Substitutions in a minibinder against the DNA polymerase III chi subunit

Our target was the DNA polymerase III chi subunit from Neisseriaceae: MPKATFYTHVAQVPIFTCCLIARAIRDGGRILVWSDSFGQLQELDKMLWQYEAESFIPHEIWETEEAMPSEPSVLLACGGNLPRIPEGMTVLNLSDGFWNTAPVLPARVLEIVGNSLEDLADARERFTAYRRSGFAIEHHGMEGKA

We started from this 64-residue minibinder: SRRESEKSSQRYRIRLRETLIERLGGVSAESREVLDRALAAVEALPRSTTTEELAALARRIVRQ

Folding the sequences together gives this model.
């Protein structure tokens, strides 16, 4: 059963994204960070090299027309179509994409949503779609937190 | 595959070298000596070294 975890009202989405990436890979899993924007990936790539000076989070931007590399633990990608992913992979979704429609369903999708009314409304549509598709849903409102 | 893993690892190694130069670089003889040792340590690792192993080396270098 795939899982979907929503973090809503996140005050600083880029910083929270780095934190969640670091936490996710501590358990030895692989994570795909998916965005609609190559510019967002470039910013995140720079932040991951600078996030916690001693972390050195192993990461790479993956061009989805190429075969998915077997490492590092963190891949950053963007595109118009959701890529085929290995079973058991976690997706961190920074896009408008509906991961219940992916060629292979992620084991878990992490949704990070800021305070924009538009983004919160868009995320609610994905929340509804994931629940109707049989994802186990978790939700964390981050108001007054990170 | 092994070939894909080595390509990924080589790309990461390039970025790691750039990052070490940025963080450890300086104008003093001491700073250059530290940087030279760090870069030599990275270069000494085999091509088969994984990205995770490269990251572990980097962590040891900056903790010194």
């Amino acid at each position: 059963m795939p899982k979907a975890t929503f973090y809503t009202h996140v005050a600083q989405v880029p910083i929270f994204t780095c934190c969640l990436i670091a936490r996710a890979i501590r358990d030895g899993g692989r994570i795909l960070v998916w965005s609609d924007s190559f510019g967002q990936l470039q910013e995140l790539d720079k932040m991951l090299w600078q996030y916690e000076a001693e972390s050195f989070i192993p990461h790479e931007i993956w061009e989805t027309e190429e075969a998915m590399p077997s490492e590092p633990s963190v891949l950053l990608a963007c595109g118009g179509n959701l890529p085929r992913i290995p079973e058991g992979m976690t997706v961190l979704n920074l896009s408008d994409g509906f991961w219940n429609t992916a060629p292979v369903l992620p084991a878990r999708v992490l949704e990070i949503v800021g305070n924009s009314l538009e983004d919160l409304a868009d995320a609610r549509e994905r929340f509804t779609a994931y629940r109707r598709s049989g994802f186990a849903i978790e939700h964390h409102g981050m108001e007054g937190k990170a | 595959s092994r070939r894909e893993s080595e390509k990924s690892s080589q790309r990461y190694r390039i970025r790691l070298r750039e990052t070490l130069i940025e963080r450890l670089g300086g104008v003093s003889a001491e700073s250059r000596e530290v940087l030279d040792r760090a870069l030599a340590a990275v270069e000494a690792l085999p091509r088969s070294t994984t990205t995770e192993e490269l990251a572990a080396l980097a962590r040891r270098i900056v903790r010194q």

Every structure and binding effect here was computed, and none was measured.

We began with E4L+L16A+R63A. In the binder's first helix, E4 grazed target A67 and P69, and L16 rested on target W49 and F56. In its third helix, R63 formed a salt bridge with target E54. The variant was predicted to perform worse than the start, which remained the working design. No reliable pose emerged. Alanine probably gave up both hydrophobic contact and a charge pair, though we could not separate the effects.

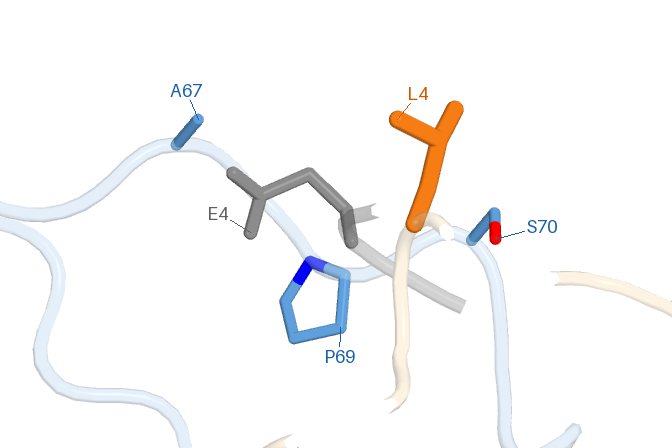
Binder E4L is shown near target A67, P69 and S70, with the old side chain gray, the new one orange and target residues blue. The close-ups each come from a single predicted structure, whose polar contacts are dashed; the text follows the consensus of the predictions, so the two can differ.

Round two tried L16I alone, at the leucine lying against target W49 and F56. The computed outcome was negative for binding, and the pose was uncertain. Isoleucine branches closer to the backbone, which may have suited this helical site less well.

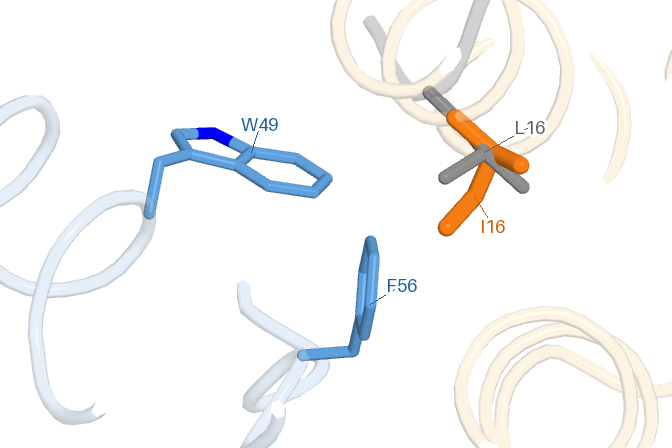
Binder L16I is shown with target W49 and F56.

Next, L16F put an aromatic ring in place of that same leucine. This binder was predicted to underperform the working design, again without a dependable pose. Hydrophobicity alone was apparently insufficient beside the target's two rings, and leucine's shape seemed to matter.

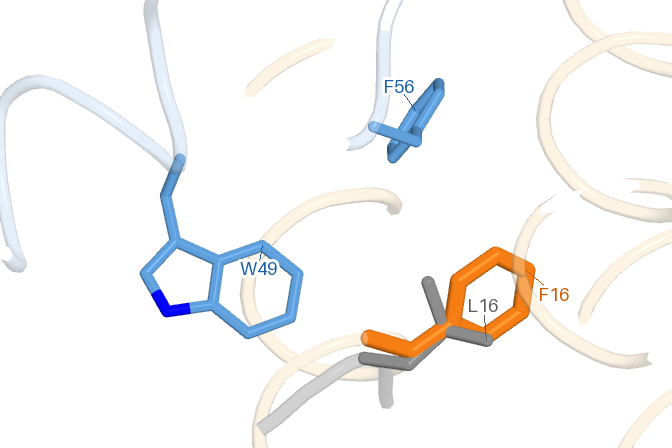
Binder L16F is shown with target W49 and F56.

Round four brought T19V+E53Q. Binder T19, in the first helix, touched target W49, while binder E53, in the third, had no lasting contact. The pair helped predicted binding and entered the working design. V19 reached target F56 as well as W49, plausibly because trading a hydroxyl for a methyl suited the aromatic patch, although neither substitution was tested alone. Elsewhere, packing against target E71 and P72 grew, while binder R11 lost its salt bridge to target E60.

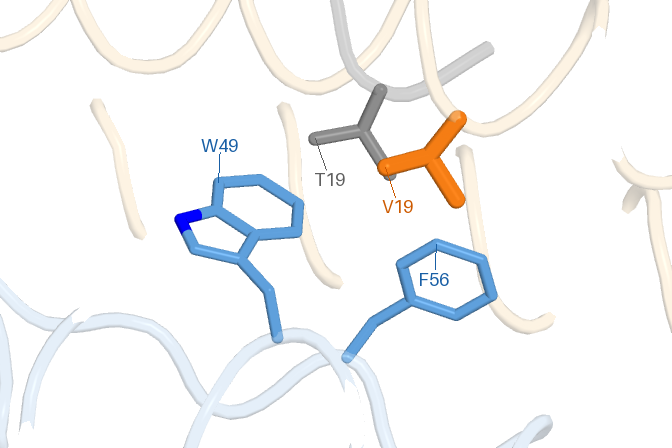
Binder T19V is shown with target W49 and F56.

Then came R15S+T50V+A55G. Binder R15 lay against target W49, loop residue T50 against target E71, and third-helix A55 against target F56 and P58. Introducing these lowered predicted affinity sharply and left no trustworthy pose. The smaller side chains may have uncovered the hydrophobic patch, and glycine may have loosened the helix.

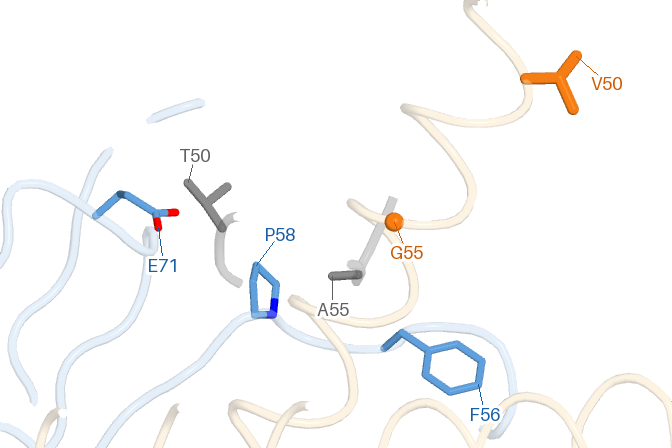
Binder T50V and A55G are shown with target F56, P58 and E71, the variant laid onto the earlier design's pose.

Round six was T50R+E52I. Binder T50 touched target E71. Binder E52 met target P58, P72 and the like-charged E71, and hydrogen-bonded to target S73. The variant was predicted to perform far worse than the working design and could not be placed reliably. Any relief of repulsion was perhaps outweighed by lost hydrogen bonds or a disturbed binder loop.

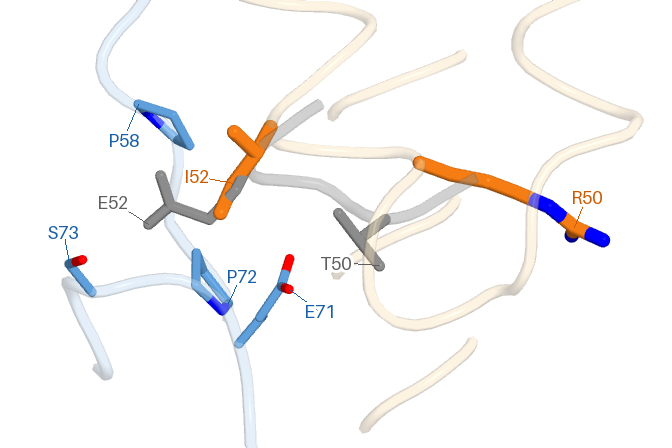
Binder E52I and T50R are shown with target P58, E71, P72 and S73.

In round seven, Y12F removed the hydroxyl from a first-helix tyrosine that sat against target W49 and P58 and hydrogen-bonded to the backbone of target I57. The computed effect on binding was negative. The ring kept both partners, but the hydrogen bond disappeared and binder V19 lost touch with target F56. Either loss might have been the cost.

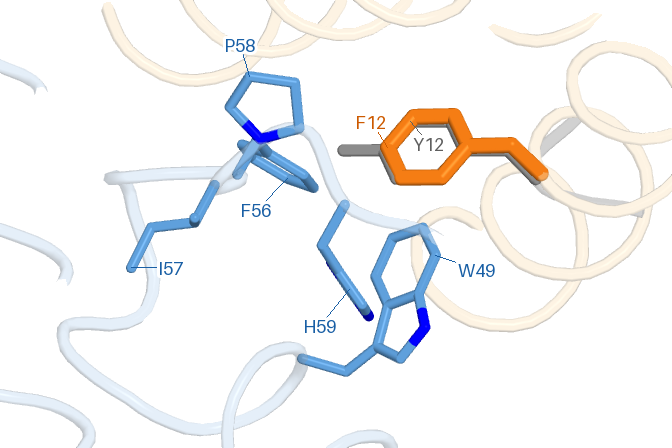
Binder Y12F is shown with target W49, F56, I57, P58 and H59.

Round eight tried S31R, at a second-helix serine with no persistent target contact. The binder was predicted to perform much like the working design, so serine stayed. The arginine found no steady partner either, which probably explained the result.

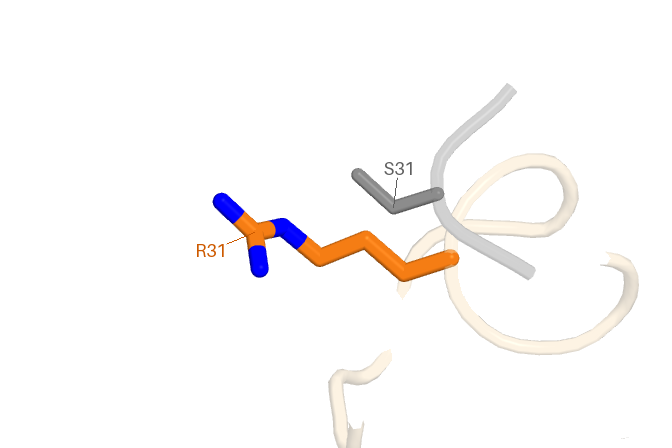
Binder S31R is shown with no target residue near enough to draw.

Round nine combined Y12F+R17K+G25E. Binder Y12 still met target W49, P58 and the I57 backbone, while first-helix R17 and loop residue G25 made no stable contact. The combination helped modelled binding and became the working design. F12 kept the ring contacts, and neither K17 nor E25 engaged the target. Binder R11 regained its salt bridge to target E60, and binder S5 hydrogen-bonded to target E71. Since Y12F alone had scored worse, one or both companions presumably helped indirectly, but the contacts did not reveal how.

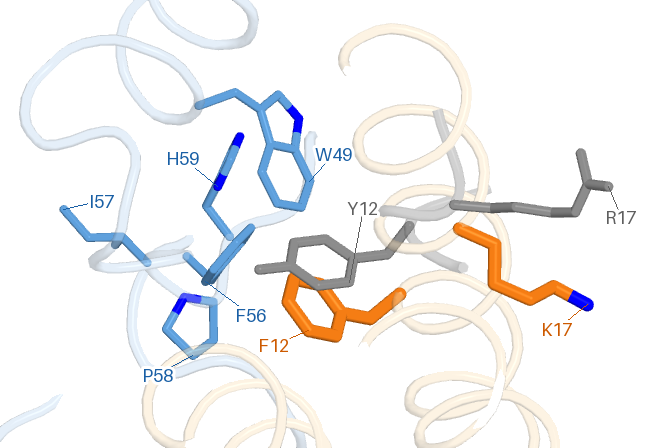
Binder Y12F and R17K are shown with target W49, F56, I57, P58 and H59.

Next was F12L+R23K+A55M. Binder F12 touched target W49 and P58, and binder A55 touched target F56 and P58. First-helix R23 hydrogen-bonded to the target backbone at W49 and A53 and leaned on F56. Introducing the three lowered predicted affinity. The pose shifted: L12 kept only target W49, K23 bonded to the target backbone at E52 and S55, and M55 reached across to target E71 and P72. The new contacts apparently did not repay those lost, including the salt bridge to target E60.

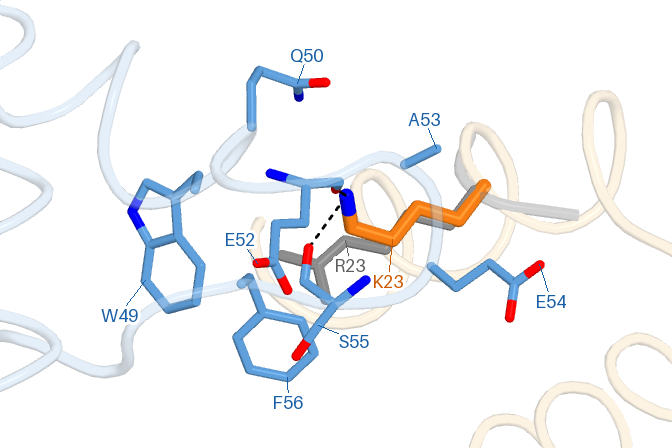
Binder R23K is shown with target W49, Q50 and E52 through F56, the old binder laid onto the new pose.

Round eleven paired L16I+T50V. Binder L16 was then resting on target F56, and binder T50 only brushed target E71. The variant was predicted to perform far worse than the working design, with no convincing pose. Isoleucine had already been unfavorable alone, and losing the loop's hydroxyl may have added to the cost.

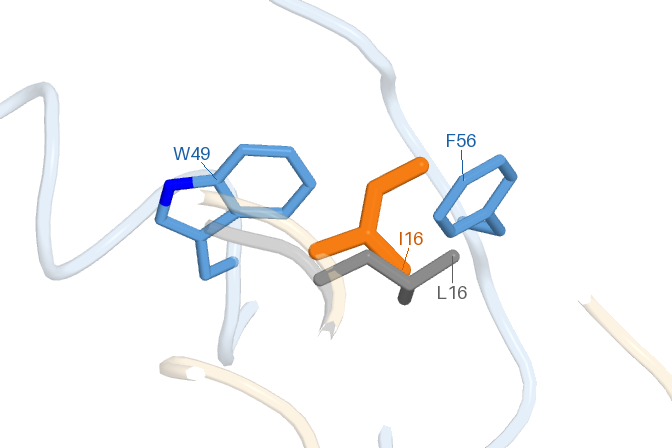
Binder L16I is shown with target W49 and F56.

Round twelve returned to S31R, where the serine still had no regular partner. The computed outcome was strongly positive for binding, and the substitution was carried forward. R31 now formed a salt bridge with target E54, the likely source of the gain, and binder T50 settled against target E71. The same substitution had made little difference in round eight, so the changes from round nine may have let the arginine reach its partner.

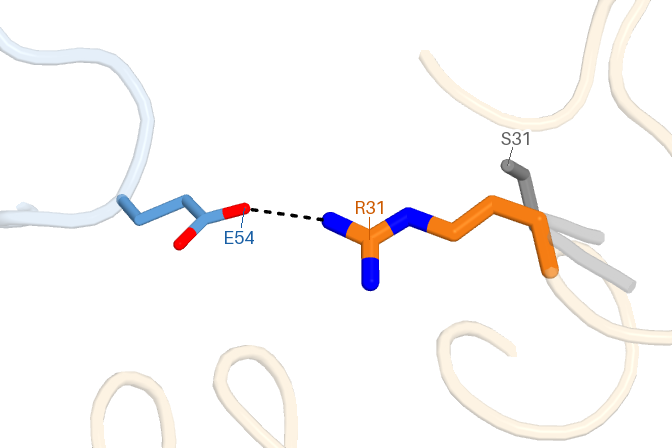
Binder S31R is shown with target E54.

Then we had V19F+E25G+R31T. Binder V19 touched target W49, binder E25 had no lasting contact, and R31 paired with target E54. The set hurt predicted binding badly. F19 reached target W49 and F56, but T31 lost the salt bridge, and binder R23 lost contacts with target W49, A53 and F56. The missing charge pair probably mattered, and the larger ring may have crowded R23 aside.

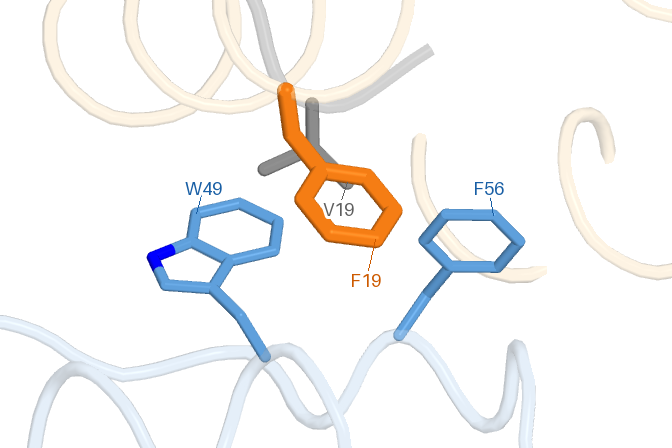
Binder V19F is shown with target W49 and F56.

In round fourteen, D36E lengthened a second-helix acid that had no steady target contact. The binder was predicted to perform like the working design, which we kept. Glutamate preserved the charge and also found no partner, so the interface presumably felt little difference.

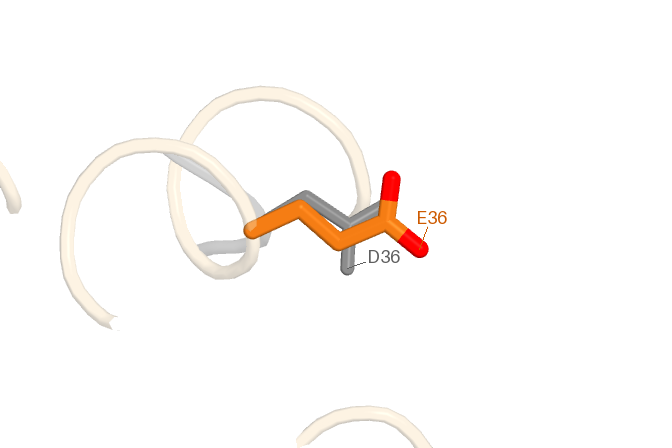
Binder D36E is shown with no target residue near enough to draw.

Round fifteen tried F12W+R15K. Binder F12 lay on target W49 and P58, while first-helix R15 touched W49 and formed a salt bridge with target D45. The pair hurt computed binding. W12 added contact with target F56 and a hydrogen bond to the target H59 backbone, but K15 kept only W49, and binder R63 lost its salt bridge to target E54. The lost charge pairs may have outweighed the larger ring's gains.

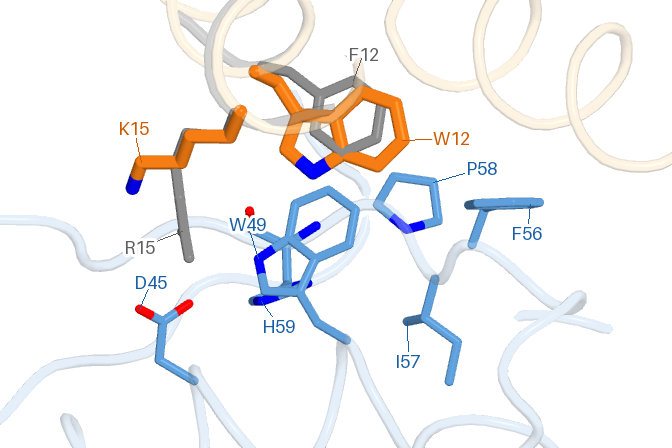
Binder F12W and R15K are shown with target D45, W49 and F56 through H59.

Next came S5D+R59Q. First-helix S5 hydrogen-bonded to target E71, and third-helix R59 lay along target S55 and bonded to its backbone. Introducing the pair lowered expected affinity. D5 bonded to target S70 but put a negative charge beside E71, while Q59 kept the backbone bond without the packing. Repulsion, reduced contact or both could have been responsible.

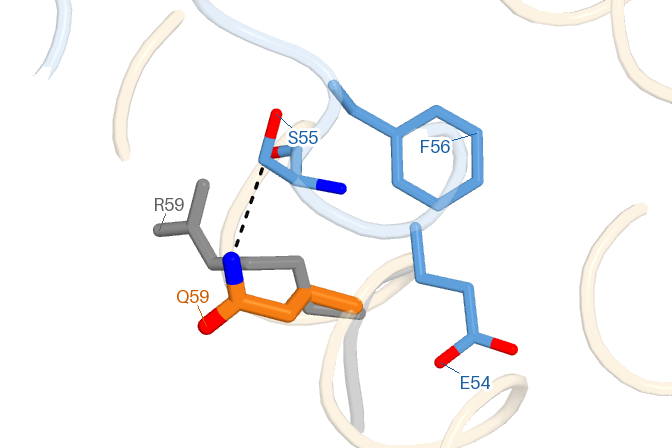
Binder R59Q is shown with target E54, S55 and F56.

Round seventeen tried S5R, at the serine bonded to target E71. The variant was predicted to perform on par with the working design and was not adopted. R5 touched E71 without a hydrogen bond or salt bridge, apparently an even trade.

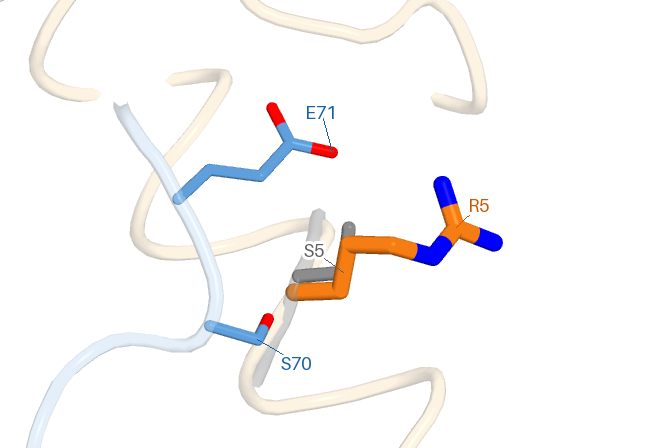
Binder S5R is shown with target S70 and E71.

The best design overall came from round twelve, carried Y12F+R17K+T19V+G25E+S31R+E53Q, and was predicted to bind far better than the start, with a confidently modelled interface: SRRESEKSSQRFRIRLKEVLIERLEGVSAERREVLDRALAAVEALPRSTTTEQLAALARRIVRQ

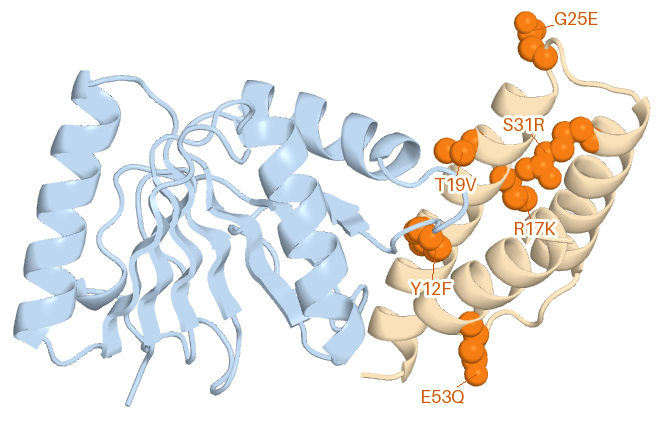
The final complex is shown with the target pale blue, the binder pale orange and side chains that differ from the start as orange spheres.

So what did this target want? The predictions favored a closely fitted hydrophobic surface over target W49, F56 and P58. The binder supplied it with an aromatic ring at 12, leucine at 16, compact valine at 19 and small alanine at 55, supported by L20, A58 and V62. Phenylalanine at 12 came out ahead only alongside K17 and E25.

Around that patch, the predictions favored binder arginines: R11 for target E60, R15 for target D45, R31 and R63 for target E54, and R23 and R59 for the target backbone. Only R31 was isolated as a gain, and its benefit depended on the surrounding sequence. Near target E71, the preferred design kept the binder's small hydroxyl-bearing S5, S8, T50 and T51.

The predictions argued against reshaping binder L16. With less certainty, because those substitutions came in groups, they also disfavored replacing the interface arginines or T50, adding bulk at binder positions 12, 19 or 55, putting glycine in the third helix, and placing another acid beside target E71.